Scientist: The surface this nanobody covers is a set of strands and neighboring loops on a PaaX-like transcriptional repressor protein with a central Cas2-like domain, from the Parcubacteria group.

The target is: MIDRLKRKNIIEKQLTGVILSKNGKEYVRRKIDSLKQFSKPKNISKDKNLLLMFDVPTERKPEREWLRWHLKKFDYMMIQKSVWVGPSPLPAEFKKYLEEIKLDKCIRIFKLARSYIE

The starting binder is: QVQLQESGGGLVQAGGSLRLSCAASGNISSFNLTGWYRQAPGKEREFVAGILLGRITIYADSVKGRFTISRDNAKNTVYLQMNSLKPEDTAVYYCAVSRRVWIGGSSPYAYWGQGTQVTVSS

Structure prediction before any mutation:
Amino acid sequence: MIDRLKRKNIIEKQLTGVILSKNGKEYVRRKIDSLKQFSKPKNISKDKNLLLMFDVPTERKPEREWLRWHLKKFDYMMIQKSVWVGPSPLPAEFKKYLEEIKLDKCIRIFKLARSYIE
Amino acid sequence: QVQLQESGGGLVQAGGSLRLSCAASGNISSFNLTGWYRQAPGKEREFVAGILLGRITIYADSVKGRFTISRDNAKNTVYLQMNSLKPEDTAVYYCAVSRRVWIGGSSPYAYWGQGTQVTVSS
């Protein structure tokens, strides 16, 4: 894994470990752009009664950033690192795509009995 | 380190009720997730109910409306009230706490109790 990434000049060695190089940042951006993009739903409820949590592995950082960006677009808010609340339901086409890219197994979703209040 | 001890399990007839308790040796209010899991023979450990961030209760679909999780911070104890029990609720029930909010049956971030057997007969 790391050896392949070094050959692509994505990861540079540093005194304290492995960090993303400039080429690695560009790779992440290109990967995000290659993922399907979804429009903001037309009629978004103002209720925050769907709780979404995720644990996405580090090697899938582009998918994690793509997920966070879409959650913001869908009016979800982060209440803790990797814990978000927002309108129910999650858009059906978006949910289907999560299954297609196998990100769904990194995600848990709960319907809350009451809307979350800040 | 936190030590967790479950109690309140036993044999009960279908439709009956049980209340599980989990006594903790450490301060459980410092954990972002406190909850209950269960494992039936030959199956993976599955999430049952949890308290997130000290105030958000979440439930697996299979127990929603029948089970109620609660916490007594003064007693450092977590409870699971189980009503309308079904034979499919038969399992070893585990208390767990975690600093990270992720609900996986074998999460490396969770501290686990030793379990208490719940058996629901028809």
């Amino acid at each position: 894994m790391i050896d392949r990434l070094k050959r692509k000049n994505i990861i540079e060695k540093q005194l304290t470990g492995v960090i993303l190089s400039k080429n690695g940042k560009e790779y992440v951006r290109r990967k995000i752009d290659s993922l399907k993009q979804f429009s903001k739903p037309k009629n978004i409820s103002k209720d925050k009664n769907l709780l979404l949590m995720f644990d996405v592995p580090t090697e899938r950082k582009p998918e994690r950033e793509w997920l966070r960006w879409h959650l913001k677009k869908f009016d979800y808010m982060m209440i803790q690192k990797s814990v978000w609340v927002g309108p129910s339901p999650l858009p059906a086409e978006f949910k289907k795509y999560l299954e297609e890219i196998k990100l769904d197994k990194c995600i848990r979703i709960f319907k809350l009995a009451r809307s979350y209040i800040e | 380190q936190v030590q967790l001890q479950e109690s309140g399990g036993g044999l009960v007839q279908a439709g009956g009720s049980l209340r599980l308790s989990c006594a903790a040796s450490g301060n459980i209010s410092s954990f972002n997730l406190t909850g209950w899991y269960r494992q039936a023979p030959g199956k993976e450990r599955e999430f049952v109910a949890g308290i997130l961030l000290g105030r958000i209760t979440i439930y697996a679909d299979s127990v929603k409306g029948r089970f109620t999780i609660s916490r007594d911070n003064a007693k450092n104890t977590v409870y699971l009230q189980m009503n309308s029990l079904k034979p499919e609720d038969t399992a070893v029930y585990y208390c767990a706490v975690s600093r990270r909010v992720w609900i996986g049956g074998s999460s490396p971030y969770a501290y686990w109790g030793q379990g208490t057997q719940v058996t629901v007969s028809s």

Colleague: Numbering runs sequentially along each chain, without an antibody scheme. All structures and binding changes here are computed, not measured in a lab.

Scientist: Binder I56, in CDR2, rests against target L51 and Y116. Does I56V weaken or strengthen the grip?

Colleague: It is predicted to weaken it greatly, and the mutant has no reliable pose. Valine is only one carbon shorter, so that extra reach probably matters in this hydrophobic patch.

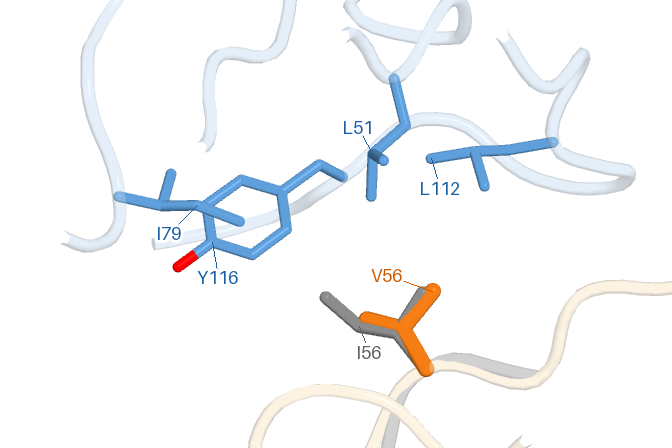
I56V is overlaid on the earlier pose, with the old side chain gray, the new one orange, and target L51, I79, L112 and Y116 blue. Dashes in these pictures mark polar contacts in a single prediction; the discussion ignores those that don't recur across predictions.

Scientist: Binder I58, also in CDR2, lies against target F110. Could I58P weaken the interaction?

Colleague: Yes, a large loss is expected, with no dependable pose. Proline restricts the backbone and lacks an amide hydrogen, so it may distort this stretch.

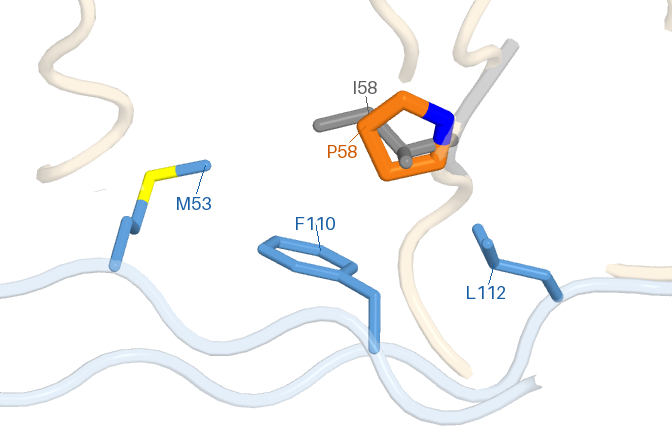
I58P is overlaid on the earlier pose beside target M53, F110 and L112.

Scientist: Binder I103, in CDR3, touches target M53 and shares F110 with I58. Is I58T with I103F beneficial, detrimental or neutral?

Colleague: Strongly detrimental in the prediction, which settles on no clear pose. A polar threonine and a bulky ring could each upset packing around target F110, but their effects can't be separated.

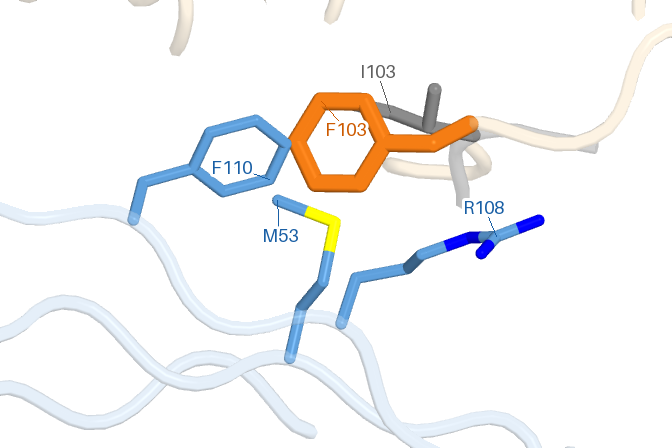
I103F is overlaid on the earlier pose near target M53, R108 and F110.

Scientist: I56W and I58W replace the binder isoleucines on target L51, Y116 and F110. Relative to the running best, would they raise or lower binding?

Colleague: Lower predicted binding, by a lot. No trustworthy pose emerges, perhaps because two tryptophans are too bulky for this surface.

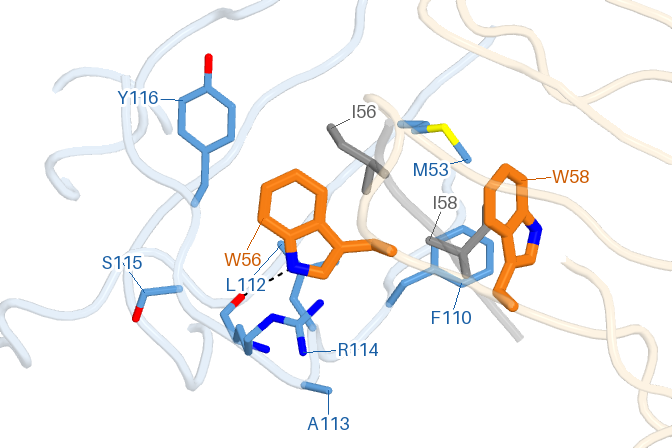
I56W and I58W appear with target residues including M53, F110, L112 and Y116.

Scientist: Binder W102, in CDR3, spreads across target M53, F54, D55, C106, I107 and R108. Is W102Y likely to hurt?

Colleague: No, predicted binding stays about the same, and the swap isn't kept. Tyrosine holds on to target D55 alone, so the contacts don't explain the tolerance.

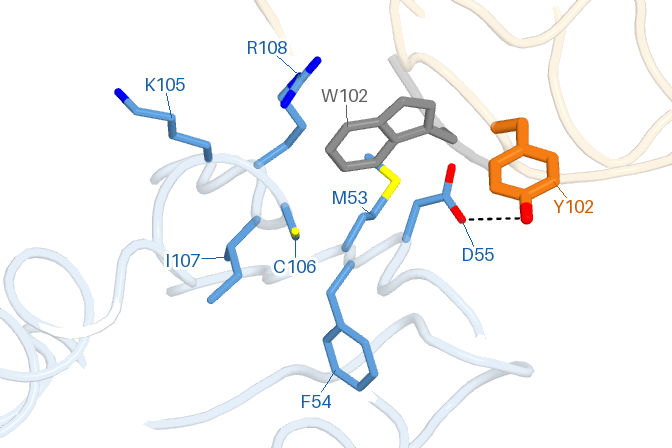
W102Y is shown with target M53 to D55 and K105 to R108.

Scientist: Does I56F, replacing the isoleucine on target L51 and Y116, loosen or tighten the grip?

Colleague: It loosens the modelled grip. Phenylalanine meets target L112 and Y116 but leaves L51. Binder R55 loses its hydrogen bond to target Y116, binder K64 loses its bond to the target K111 backbone, and binder W102 comes off target M53. The rigid ring may nudge the binder out of place.

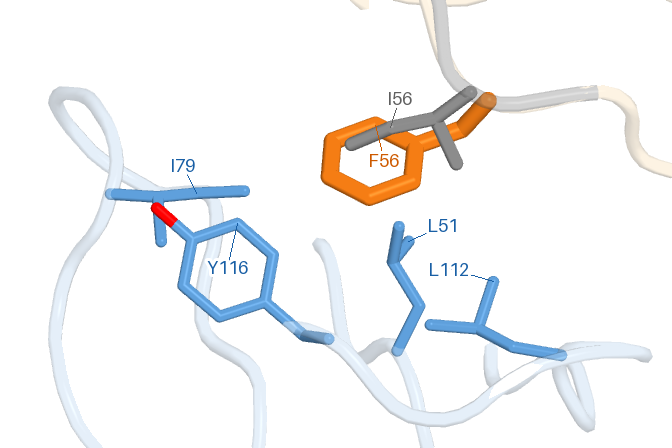
I56F is shown among target L51, I79, L112 and Y116.

Scientist: Could I103M, at the binder's contact with target M53 and F110, weaken the interaction?

Colleague: Unlikely; it is expected to stay similar, so the starting design remains the running best. Methionine makes no persistent contact, which suggests the rest of this interface can manage without that packing.

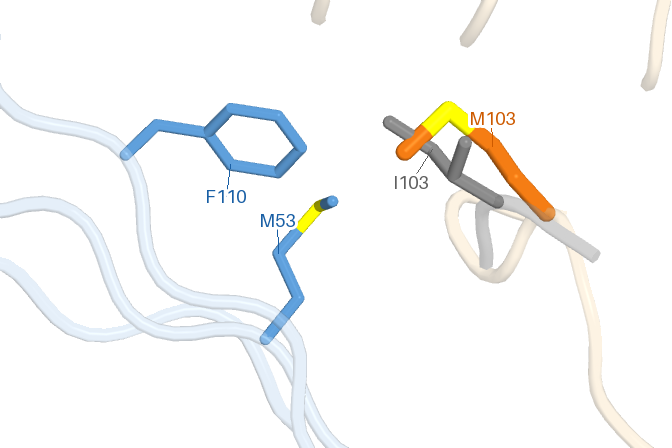
I103M is shown beside target M53 and F110.

Scientist: Binder L53, in CDR2, touches target I79 and Q80, while binder R100, in CDR3, forms a salt bridge with target D55. Which label fits L53G with R100Y?

Colleague: Detrimental, with a large predicted loss and no reliable pose. Glycine has no side chain to pack and tyrosine has no positive charge, so either could be responsible.

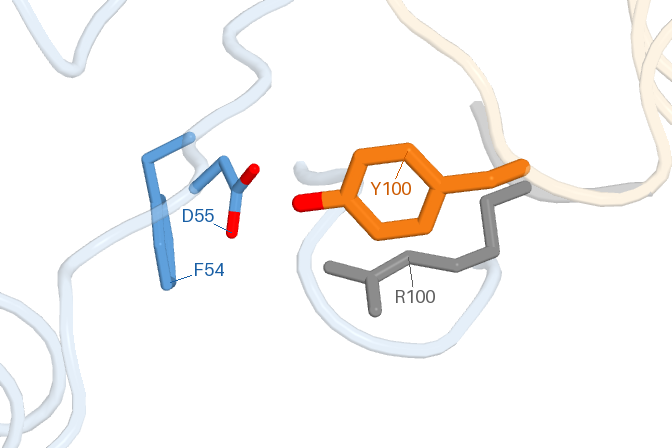
R100Y is overlaid on the earlier pose near target F54 and D55.

Scientist: Binder N32, in CDR1, only grazes target Q80, and binder A110, in CDR3, has no lasting contact. Would N32P with A110L raise or lower binding?

Colleague: Raise it greatly, by prediction, and both swaps enter the running best. Neither new residue touches the target steadily, so direct contacts don't explain the gain. Proline might stiffen CDR1 and leucine might brace CDR3, but neither can be credited alone.

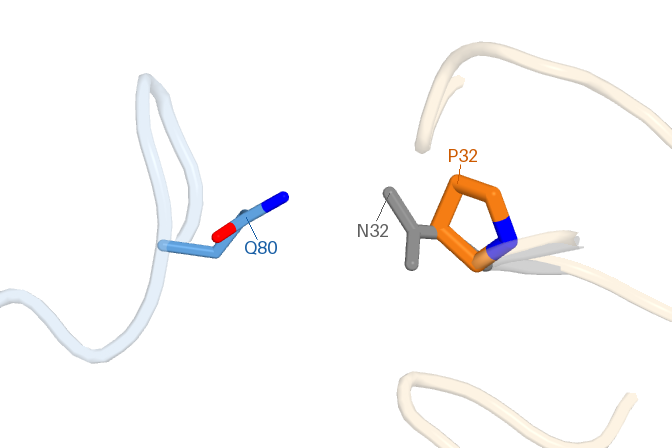
N32P is shown with target Q80.

Scientist: In this running best, binder R55, in CDR2, lies against target Y116 and hydrogen-bonds to it. Binder V101, in CDR3, sits on target V83. Is R55F with V101Y likely to hurt?

Colleague: Yes, it is predicted to hurt badly, leaving the pose uncertain. Phenylalanine can't make arginine's hydrogen bond, and tyrosine may crowd valine's space.

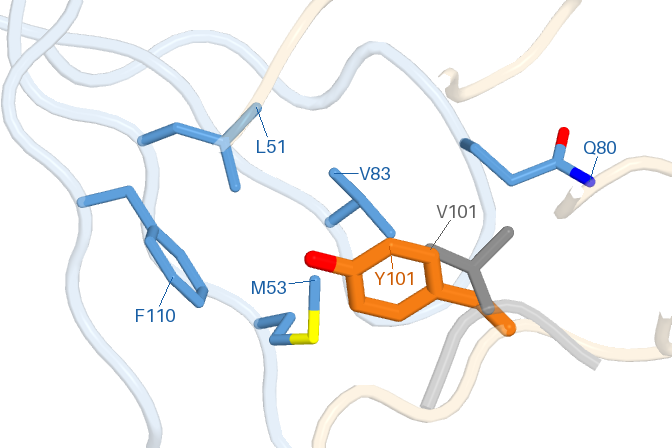
V101Y is overlaid on the earlier pose among target L51, M53, Q80, V83 and F110.

Scientist: R55G and R100V replace the binder arginines that hold target Y116 and D55. Is the grip weaker or stronger?

Colleague: Much weaker, as modelled. Neither new residue keeps a steady contact, and binder L53 and I56 leave target I79 and L51, respectively. Binder P32 and L53 gain backbone hydrogen bonds to target Q80, and binder I58 reaches target L51, but these apparently can't make up the loss.

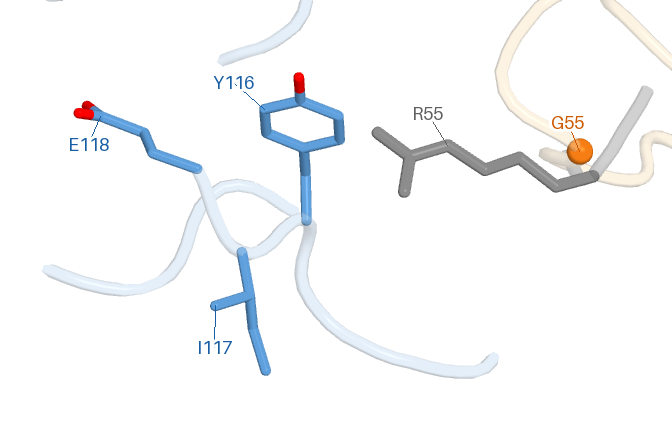
R55G is shown near target Y116, I117 and E118.

Scientist: Could R55N with V101I, at the contacts with target Y116 and V83, weaken the interaction?

Colleague: Yes, a steep drop is predicted. Asparagine has no stable contact, isoleucine touches target Q80 and V83, and binder L52 and I56 both lose target L51. Shorter reach at binder position 55, added bulk at 101, or both may be the cause.

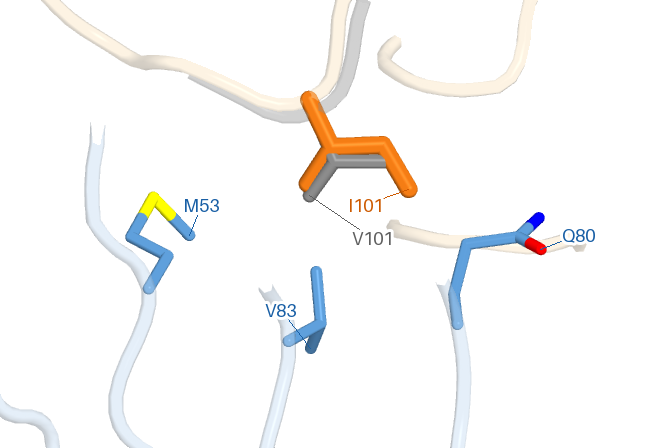
V101I is shown with target M53, Q80 and V83.

Scientist: Binder I103 now touches target M53, R108 and F110. Is I103V beneficial, detrimental or neutral?

Colleague: Beneficial for predicted binding, and it joins the running best. Valine keeps the same partners, so the contacts alone don't say why. Perhaps the smaller branched side chain fits them with less strain.

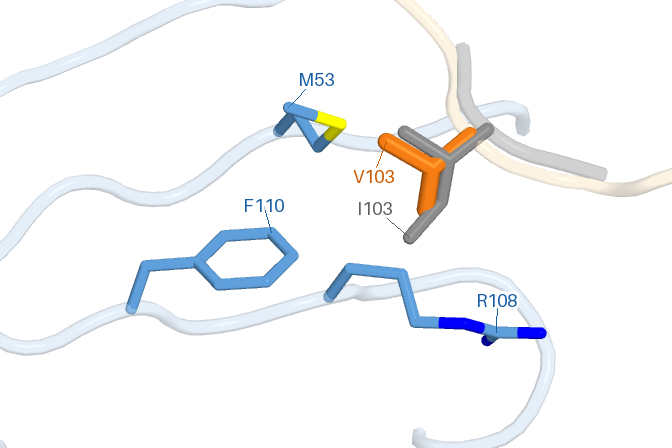
I103V is shown against target M53, R108 and F110.

Scientist: Binder I56 now lies on target L51, L112 and Y116, with binder V101 still on target V83. Would I56Y with V101S raise or lower binding?

Colleague: The expectation is far lower binding. Tyrosine trades target L51 for I79, while serine only brushes target M53, Q80 and V83. Binder L52 gains target M53, but binder R55 loses its hold on target Y116 and its hydrogen bond to the I117 backbone. The resemblance to I56F suggests a ring disturbs the neighboring arginine, though serine may contribute.

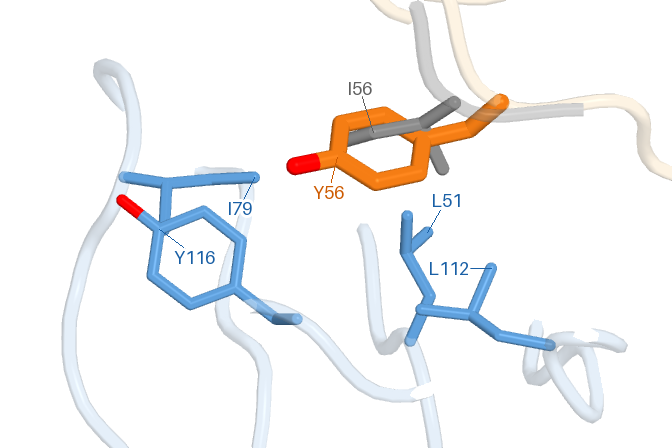
I56Y is shown among target L51, I79, L112 and Y116.

Scientist: R100E and V101I change the binder residues that pair with target D55 and rest on V83. Are they likely to hurt?

Colleague: Yes, severely, according to the prediction. The binder shifts, and neither new residue stays in contact. Glutamate probably repels target D55, although this mutant doesn't isolate the charge reversal.

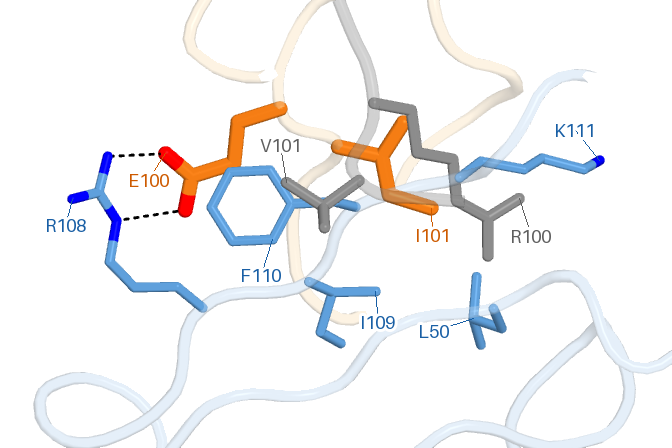
V101I and R100E appear near target L50 and R108 to K111, with the old binder overlaid on the new pose.

Scientist: Does V101L alone, at the contact with target V83, weaken or strengthen the grip?

Colleague: It weakens the computed grip sharply. Leucine touches target Q80 as well as V83, but binder L52 loses target L51 and binder L53 loses target I79. The larger side chain may prop CDR2 away from the surface.

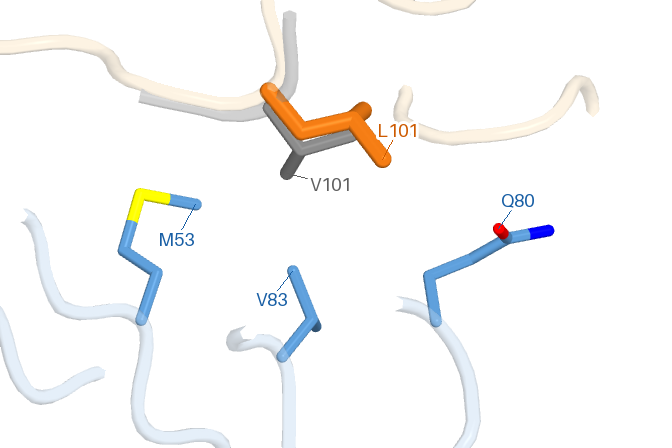
V101L is shown beside target M53, Q80 and V83.

Scientist: Binder V101 sits on target V83, and binder V103 on target M53, R108 and F110. Could V101A with V103I weaken the interaction?

Colleague: Unlikely; predicted binding stays similar, and the running best stands. Alanine skims target M53, Q80, S82 and V83, and isoleucine keeps valine's partners. Binder L52 gains target M53, and binder L53 gains target V83. Alanine may let CDR2 settle closer, offsetting the return to isoleucine, but no mutant tests it alone.

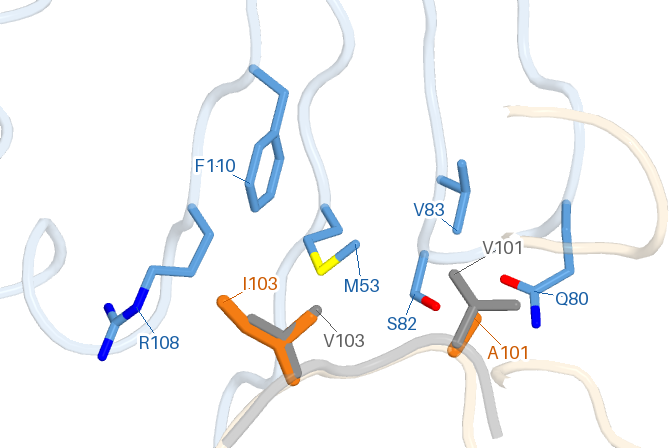
V103I and V101A are shown with target M53, Q80, S82, V83, R108 and F110.

Scientist: Which design is best overall?

Colleague: The one carrying N32P, A110L and I103V. It is predicted to bind far better than the start, with a confidently modelled interface.

Its sequence is: QVQLQESGGGLVQAGGSLRLSCAASGNISSFPLTGWYRQAPGKEREFVAGILLGRITIYADSVKGRFTISRDNAKNTVYLQMNSLKPEDTAVYYCAVSRRVWVGGSSPYLYWGQGTQVTVSS

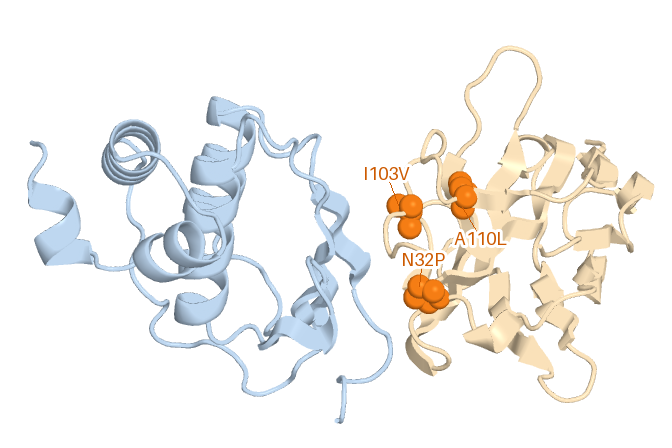
The final complex shows the target in pale blue and the binder in pale orange, with side chains changed from the start as orange spheres.

Scientist: What does this target want from a binder?

Colleague: The predictions favor closely fitted hydrophobic side chains, flanked by arginines. In the binder's CDR2, L52 and I56 cover target L51, and L53 covers target I79 and Q80, while I58 joins framework F47 on target F110. In CDR3, V101 sits on target V83, and V103 on target M53, R108 and F110. Binder W102 makes broad contact, though tyrosine does about as well in the starting design. Binder P32 and L110 are favored as a pair, possibly for loop shape.

They also favor keeping binder R55 for hydrogen bonds to target Y116 and the I117 backbone, and binder R100 for its charge opposite target D55, although neither is ever swapped alone. They argue against shortening binder I56 or making it aromatic, putting proline at 58, or going larger than valine at 101, where a new local contact can come at the cost of packing elsewhere.